Biochemist: How does an antibody grip a site where greasy helical side chains lie among histidines, positive charges and exposed loop backbone? The target is an Asp23/Gls24 family envelope stress response protein from Chloroflexota.

Target sequence: MKAAAPPPGRIQIAPAAIAKIAAHSARLSYGIVGMAAKDTADMLAGALTPDAHKGVHIRINADETVTIDIYVILEHGTNIQAVARSAANTVRHHVQLATGLTVQQVNVLVRGLRMASGK

Starting antibody Fv: VH: EVQLVESGAEVKKPGSSVKVSCKASGDSALVHQISWVRQAPGQGLEWMGGIIILIDLANYAQKFQGRVTITADESTSTAYMELSSLRSEDTAVYYCAREDMETSSSGRRSFGLDVWGQGTTVTVSS VL: QSALTQPASVSGSLGQSVTISCTGSSSHPIGDLSVSWYQQHPGKAPNLMIYDSTRASGVSNRFSGSKSGNTASLTISGLQAEDEADYYCSSVGSTFKWVFGGGTKLTVL

Here is the predicted structure of the unmutated complex.
């Protein structure tokens, strides 16, 4: 992608606000039933900080693009690759819409599976 | 399948304030960003400001800075626009509209206001 | 005064084509901005027709949008009576501050 320099975002949007948008957007994808902590430190931060979004990590790259890691729990029996691709596309769309920033990459990391309600 | 439903018409006196609500119905989870646009009788469309509902982050047209406040309640998928120090020239229909975008194969982003509320008539008279 | 200039009115006969222009200014150039087009019938909310060159969902292929330099254009072919309406362009960029043109009344003769 050799585009012109990305335009500045809507306002200086903090990474925590971007993470909230990303987490909300990820859960719009069918098959995602929850978010998961990356590790123990992330789990503790989530427990101590009410606005922390478990399983979403935002990096602002040197070129002012955004890289997003999301750690998800999928519904058992779903097509993992299709759900991950759909979630990445949805997150990219809504973060770019809200911030005006270019999302360089969305990494979707499956941390577990959960049975849907019922049999 | 998203609809935006605005609050009812209002008649106000000069110097007072009005607060118009805009509630997303249907698949409201798909409504992240709302603009407010007004139209005085016989006049064109005028953008007032907008908000990212999920994070309650608003921006405003310079003309309305200081008189307009745009807020949101994420839990009810509702945006609000409050206009203070009303004058007769604030008589207008006030619309809310959803902001959305399309991305081309080359990565160019195009934006539009794709879902509109029905409009709220605000009349300012003595 | 709007930063986007549209003709106040245009007219065309049934079955013909018309083009409505939307031109930025030197202080508000639109070449790198997103431009969208709205149709508004009397007493109704505006309806998104075009964002840049892409038709909104459900919009007839008689409507097309283009932009060259500092001027965006909405072209309506095969004019029908229901095309008689007001048409607005709007621009938006990375600051997410929207600007509307003054509007164009289309009369179908």
């Amino acid at each position: 992608m050799k585009a012109a320099a990305p335009p500045p975002g809507r306002i200086q949007i903090a990474p925590a606000a971007i993470a909230k948008i990303a987490a909300h957007s990820a859960r719009l994808s069918y098959g995602i039933v929850g978010m998961a902590a990356k590790d123990t430190a992330d789990m503790l931060a989530g427990a101590l900080t009410p606005d922390a979004h478990k399983g979403v990590h935002i990096r602002i790259n040197a070129d002012e693009t955004v890289t997003i890691d999301i750690y998800v729990i999928l519904e058992h029996g779903t097509n993992i690759q299709a759900v991950a691709r759909s979630a990445a596309n949805t997150v990219r769309h809504h973060v770019q819409l809200a911030t005006g920033l270019t999302v360089q990459q969305v990494n979707v990391l499956v941390r577990g599976l959960r049975m849907a309600s019922g049999k | 399948e998203v609809q935006l439903v605005e609050s009812g018409a209002e008649v106000k006196k000069p110097g007072s304030s009005v607060k118009v609500s805009c509630k997303a119905s249907g698949d409201s989870a798909l409504v992240h960003q709302i603009s407010w646009v007004r139209q005085a009788p016989g006049q064109g469309l005028e953008w007032m400001g907008g908000i990212i509902i999920l994070i309650d982050l608003a921006n405003y047209a310079q003309k309305f800075q200081g008189r307009v406040t745009i807020t949101a309640d994420e839990s009810t998928s509702t945006a609000y626009m409050e206009l203070s120090s009303l004058r007769s020239e604030d008589t207008a229909v006030y619309y809310c509209a959803r902001e959305d975008m399309e991305t081309s194969s080359s990565g160019r982003r195009s934006f539009g206001l794709d879902v509109w509320g029905q409009g709220t008539t605000v009349t300012v008279s003595s | 005064q709007s930063a986007l200039t549209q003709p106040a009115s245009v007219s065309g006969s049934l079955g013909q084509s018309v083009t409505i222009s939307c031109t930025g200014s030197s202080s508000h150039p639109i070449g790198d901005l997103s431009v969208s087009w709205y149709q508004q019938h009397p007493g109704k909310a505006p309806n998104l027709m075009i964002y840049d060159s892409t038709r909104a969902s459900g919009v007839s292929n008689r409507f097309s949008g283009s932009k060259s330099g500092n001027t965006a254009s909405l072209t309506i072919s095969g004019l029908q009576a229901e095309d008689e309406a007001d048409y607005y362009c709007s621009s938006v960029g990375s600051t997410f501050k929207w600007v509307f043109g003054g509007g164009t009344k289309l009369t179908v003769l």

Structural biologist: Every structure and binding effect here is predicted rather than measured. Numbering is sequential along each chain. Antibody residues are marked heavy or light, and unmarked ones are the target's.

Biochemist: The first trial makes heavy L to S at position 54 and E to W at position 99. The CDR-H2 leucine rests against K20, I21 and H24, its backbone hydrogen-bonding to K20; the CDR-H3 glutamate grazes L97. Is binding up, down or flat?

Structural biologist: Far down, by prediction, with no reliable pose. Serine may leave a hydrophobic gap, or tryptophan may crowd the interface. The start remains our working design.

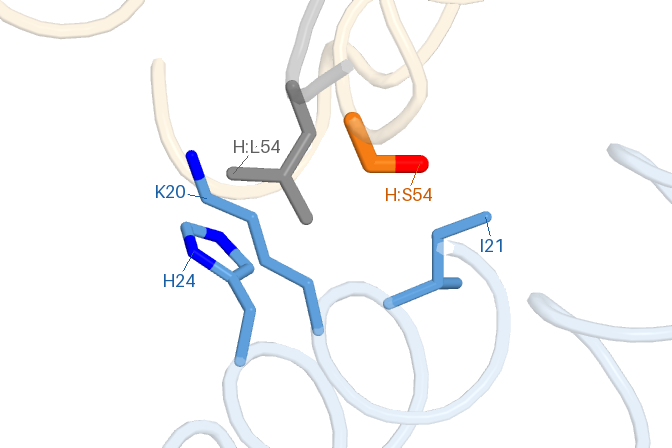
Heavy L to S at position 54, overlaid on the earlier pose, with the old side chain gray, the new orange, and target K20, I21 and H24 blue. In every panel, a dashed line is a polar contact in that particular model; only those that persist from model to model count as bonds in the text.

Biochemist: Next come heavy L to I at positions 30 and 54, and R to Y at position 109. Heavy L30 brushes L28; the arginine contacts Q96 and hydrogen-bonds to the G100 and L101 backbone. Keep or drop?

Structural biologist: Drop it; predicted binding suffers badly. No convincing complex forms, so I can't separate altered branching from lost hydrogen bonds.

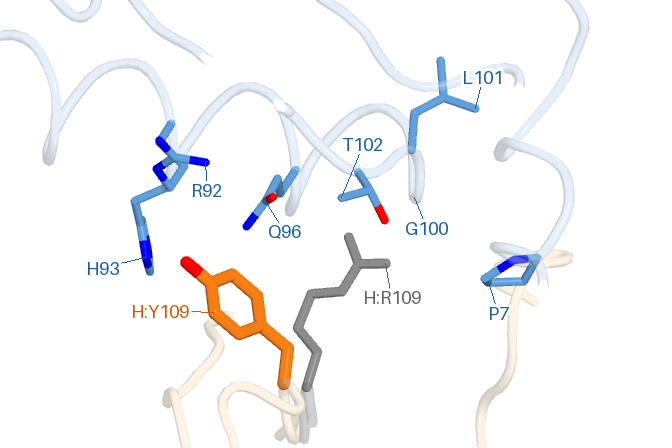
Heavy R to Y at position 109, overlaid on the earlier pose near Q96, G100 and L101.

Biochemist: Imagine heavy Q to R at position 33 and A to T at position 58. The CDR-H1 glutamine touches L97 and A98 and hydrogen-bonds to their backbone; the alanine makes no lasting contact. How would affinity compare?

Structural biologist: Predicted affinity is higher, so this becomes the working design. Arginine keeps only the A98 interactions, and threonine stays clear. Heavy H32 trades H24 for A98, while heavy D100 and F111 lose contacts. None of that readily explains the gain.

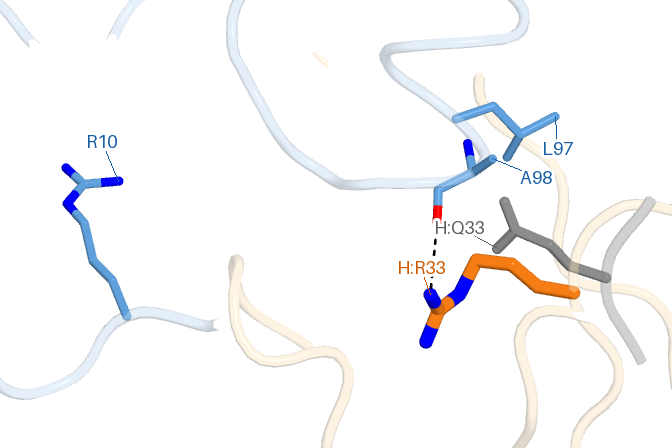
Heavy Q to R at position 33, near R10, L97 and A98.

Biochemist: Do heavy L to N at position 54 and I to L at position 55 leave binding intact? The old pair covers A17, I21 and H24.

Structural biologist: No, modelled binding is severely impaired, without a dependable pose. Polar asparagine may suit that helical face poorly, though its neighbour changes too.

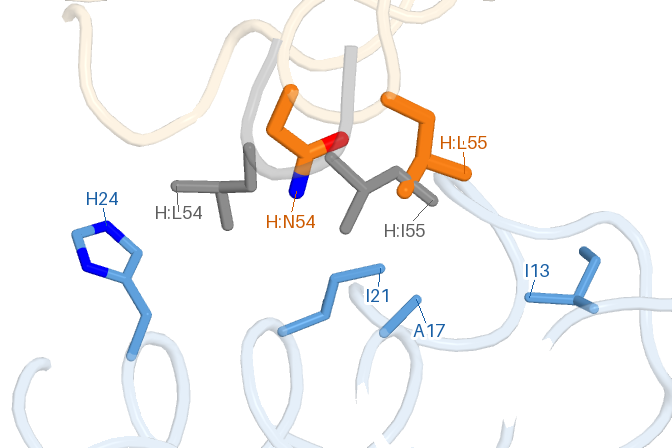
Heavy L to N at position 54 and I to L at position 55, near A17, I21 and H24.

Biochemist: Take heavy L to S at position 57, with light T to N at position 95 and K to R at position 97. The leucine meets I13, the threonine skims G9 and I11, and the lysine has no steady partner. Is binding diminished?

Structural biologist: No, it is predicted to be about the same, and the working design stands. None of the new residues holds the target, and heavy A29 and R109 lose contacts. The I13 contact seems dispensable.

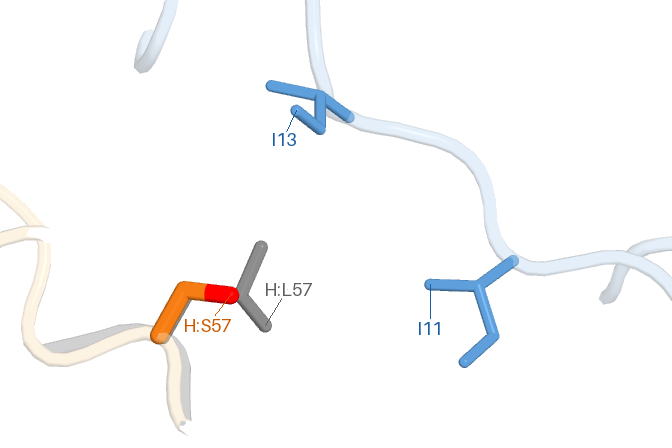
Heavy L to S at position 57, near I11 and I13.

Biochemist: Do heavy E to R at position 99 and light F to D at position 96 strengthen binding? The glutamate grazes L97; the CDR-L3 phenylalanine lies against T99 and G100.

Structural biologist: No, computed binding stays level, so neither is kept. The pose shifts: aspartate sits free, arginine hydrogen-bonds to the L97 and A98 backbone, heavy L30 and V31 reach H24, and heavy H32 releases H94. Gains may offset losses.

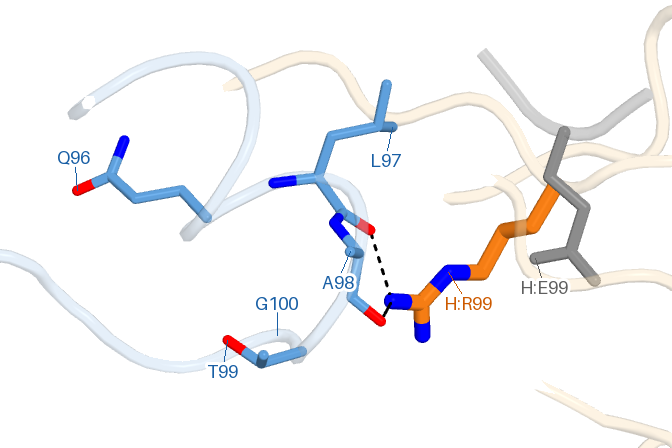
Heavy E to R at position 99, near L97 and A98.

Biochemist: Now heavy I to N at position 52 and M to W at position 101, plus light T to N at position 95. The isoleucine meets A98, the methionine spans H93, Q96 and L97, and the threonine skims G9 and I11. Up, down or flat?

Structural biologist: Sharply down in the prediction, with no settled pose. Polarity beside A98 or a rigid ring replacing flexible methionine could be responsible.

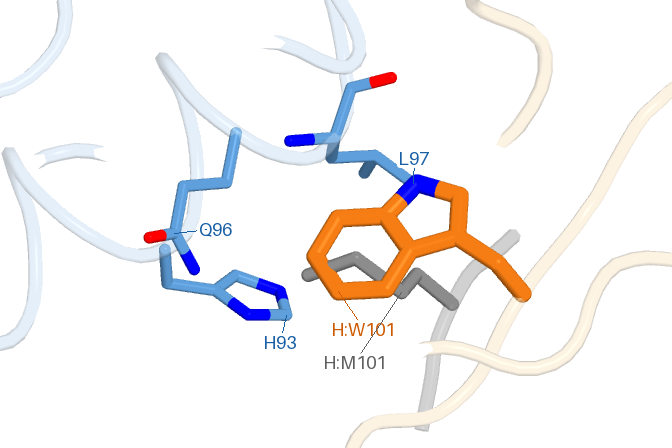
Heavy M to W at position 101, near H93, Q96 and L97.

Biochemist: Would you keep heavy D to Y at position 100 with light F to W at position 96? The aspartate just reaches L97; the phenylalanine covers T99 and G100.

Structural biologist: Drop it; predicted binding suffers. Tyrosine leans on L97 and tryptophan on I11, but heavy M101 loses H93 and heavy R109 loses Q96. The bigger rings may displace useful contacts.

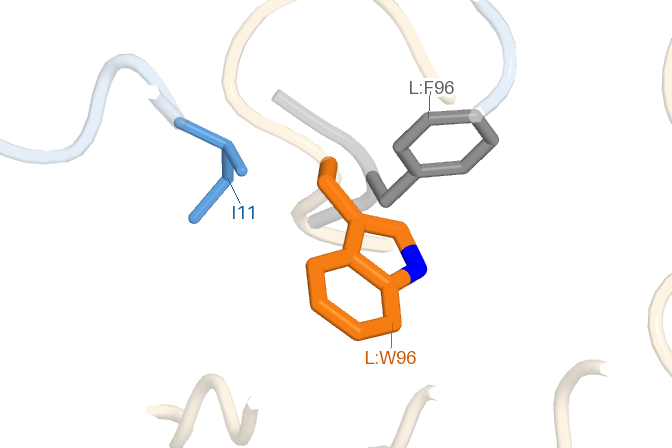
Light F to W at position 96 near I11, with the old binder overlaid on the new pose.

Biochemist: Suppose those same residues change differently: heavy D to F at position 100 and light F to Q at position 96. How would affinity compare?

Structural biologist: Expected affinity is much lower, and the pose is uncertain. Since removing the light ring was tolerated earlier, I suspect the heavy substitution.

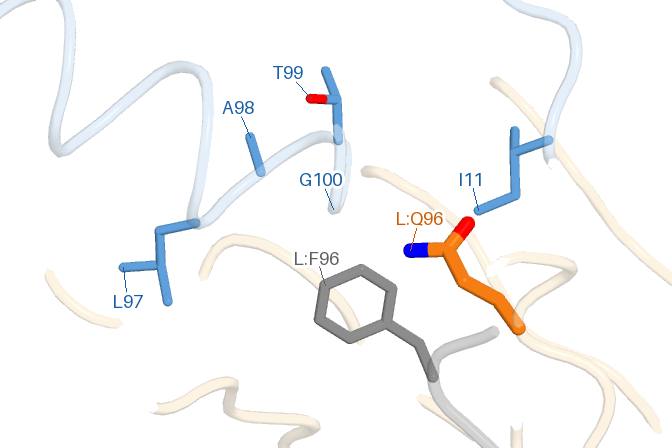
Light F to Q at position 96, near I11, T99 and G100.

Biochemist: Does binding survive heavy L to V at position 57 and D to F at position 100, replacing residues that meet I13 and brush L97, respectively?

Structural biologist: No, predicted binding falls steeply, with no credible pose. Serine was tolerated at heavy 57, so the likelier trouble is again a ring at heavy 100.

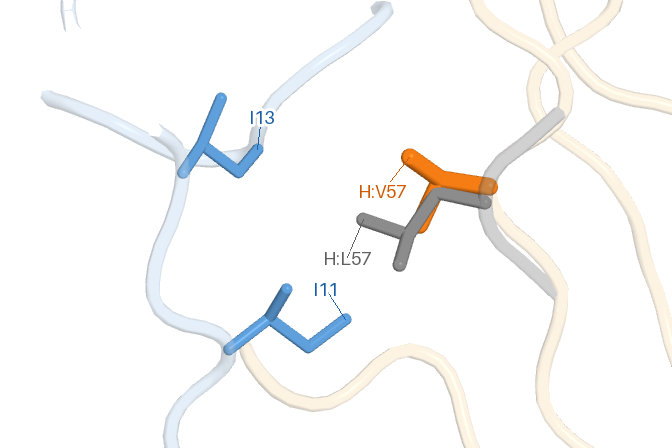
Heavy L to V at position 57, near I11 and I13.

Biochemist: Consider heavy M to L at position 101, with light S to F at position 94 and T to R at position 95. The methionine spans H93, Q96 and L97; both light residues graze I11. Is binding diminished?

Structural biologist: Yes, greatly, in the model, and no clear pose emerges. Branched leucine may fit poorly, or the enlarged light loop may clash.

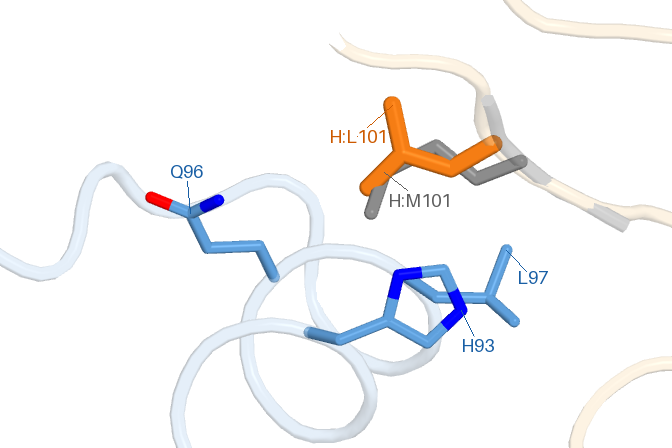
Heavy M to L at position 101, near H93, Q96 and L97.

Biochemist: Do heavy R to G at position 33 and light F to Y at position 96 strengthen binding? The arginine holds A98; the phenylalanine covers T99 and G100.

Structural biologist: No, computed binding gets far weaker, with no trustworthy pose. Glycine might loosen CDR-H1, or tyrosine's hydroxyl might be hard to accommodate.

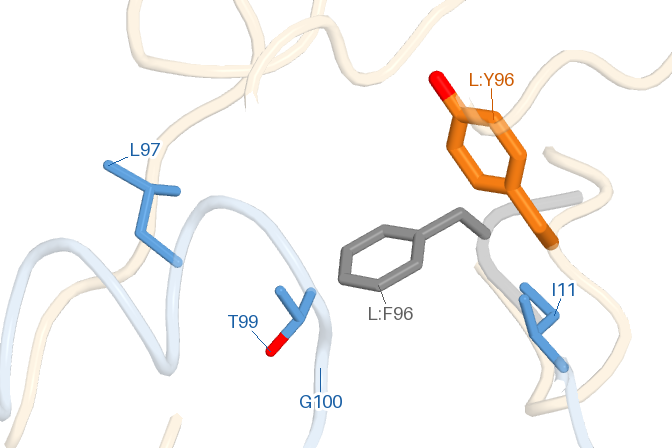
Light F to Y at position 96, overlaid on the earlier pose near T99 and G100.

Biochemist: What about heavy L to Q at position 54 and E to W at position 99? The leucine sits against I21 and H24; the glutamate grazes L97. Up, down or flat?

Structural biologist: Predicted binding is far down, its pose unresolved. Every replacement of heavy L54 has fared badly, suggesting its shape matters, though none was made alone.

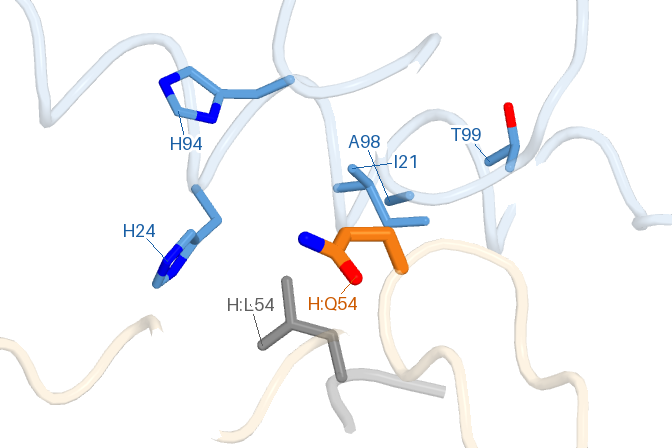
Heavy L to Q at position 54, overlaid on the earlier pose near I21 and H24.

Biochemist: Keep or drop heavy R to P at position 33, with light S to T at position 94 and T to N at position 95? The arginine hydrogen-bonds to the A98 backbone; both light residues skim I11.

Structural biologist: Keep it as the working design; predicted binding improves. In a shifted pose, proline rests on L97, both light residues brush R10, and heavy V31 gains I21 and H24. Proline may stiffen CDR-H1 favorably, but the three substitutions share the credit.

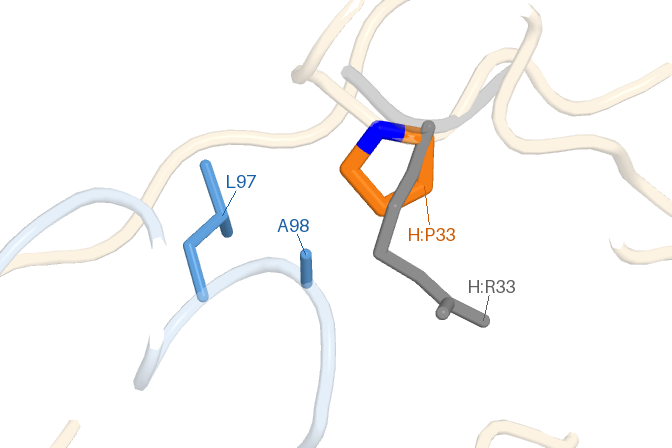
Heavy R to P at position 33, near L97 and A98.

Biochemist: Imagine heavy V to Q at position 31 and H to Y at position 32, plus light F to Y at position 96. The valine contacts I21, H24 and H94; the histidine hydrogen-bonds to H94 and touches L97; the phenylalanine now meets R10. How would affinity compare?

Structural biologist: Modelled affinity is much lower, with no definite pose. All three side chains grow, so crowding is plausible.

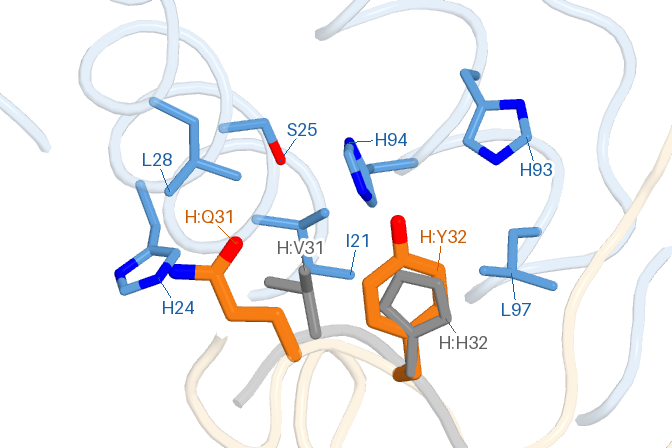
Heavy V to Q at position 31 and H to Y at position 32, overlaid on the earlier pose near I21, H24, H94 and L97.

Biochemist: Do heavy V to I at position 31 and R to M at position 109 leave binding intact? The valine lies among I21, H24 and H94; the arginine hydrogen-bonds to T102 and the L101 backbone.

Structural biologist: Yes, and predicted binding improves, so both stay. Isoleucine fits against H24, S25 and H94, and methionine against Q96 and G100. Heavy S28 gains H94, while heavy H32 loses its hydrogen bond there. Nonpolar packing may outweigh the lost bonds, though neither substitution is isolated.

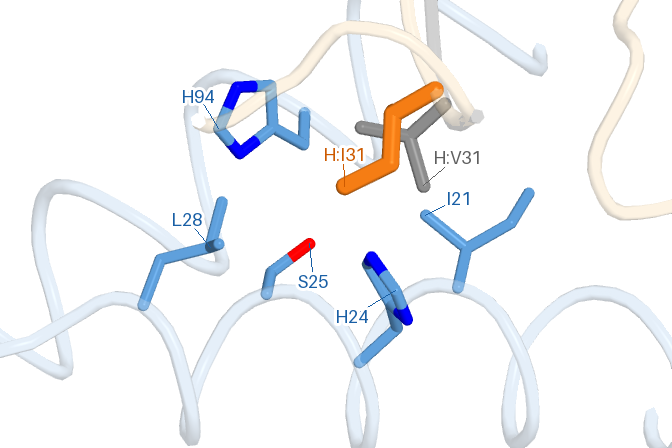
Heavy V to I at position 31, near H24, S25 and H94.

Biochemist: Which design is best overall?

Structural biologist: That one, predicted to bind far better than the start. It carries heavy I31, P33, T58 and M109, and light T94 and N95.

Its sequence: VH: EVQLVESGAEVKKPGSSVKVSCKASGDSALIHPISWVRQAPGQGLEWMGGIIILIDLTNYAQKFQGRVTITADESTSTAYMELSSLRSEDTAVYYCAREDMETSSSGRMSFGLDVWGQGTTVTVSS VL: QSALTQPASVSGSLGQSVTISCTGSSSHPIGDLSVSWYQQHPGKAPNLMIYDSTRASGVSNRFSGSKSGNTASLTISGLQAEDEADYYCSSVGTNFKWVFGGGTKLTVL

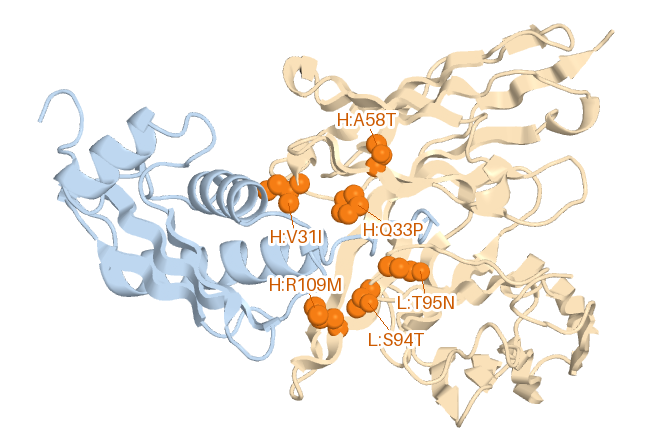
The final complex, target pale blue and binder pale orange, with side chains that differ from the start as orange spheres.

Biochemist: So what does this target want?

Structural biologist: The predictions favor closely fitted nonpolar side chains on the helices: heavy I31, L54 and I55 along the face from A17 to S25, and heavy P33, I52, M101 and F111 around L97 and A98. Heavy M109 and light F96 cover the G100 loop. Polar contacts complete the final interface, with heavy E99 forming a salt bridge to R10 and heavy D100 hydrogen-bonding to H93.

They disfavor aromatic rings at heavy 99 to 101, glycine at heavy 33, and replacing heavy L54 or M101, even conservatively. Because substitutions always came in groups, each preference remains an inference.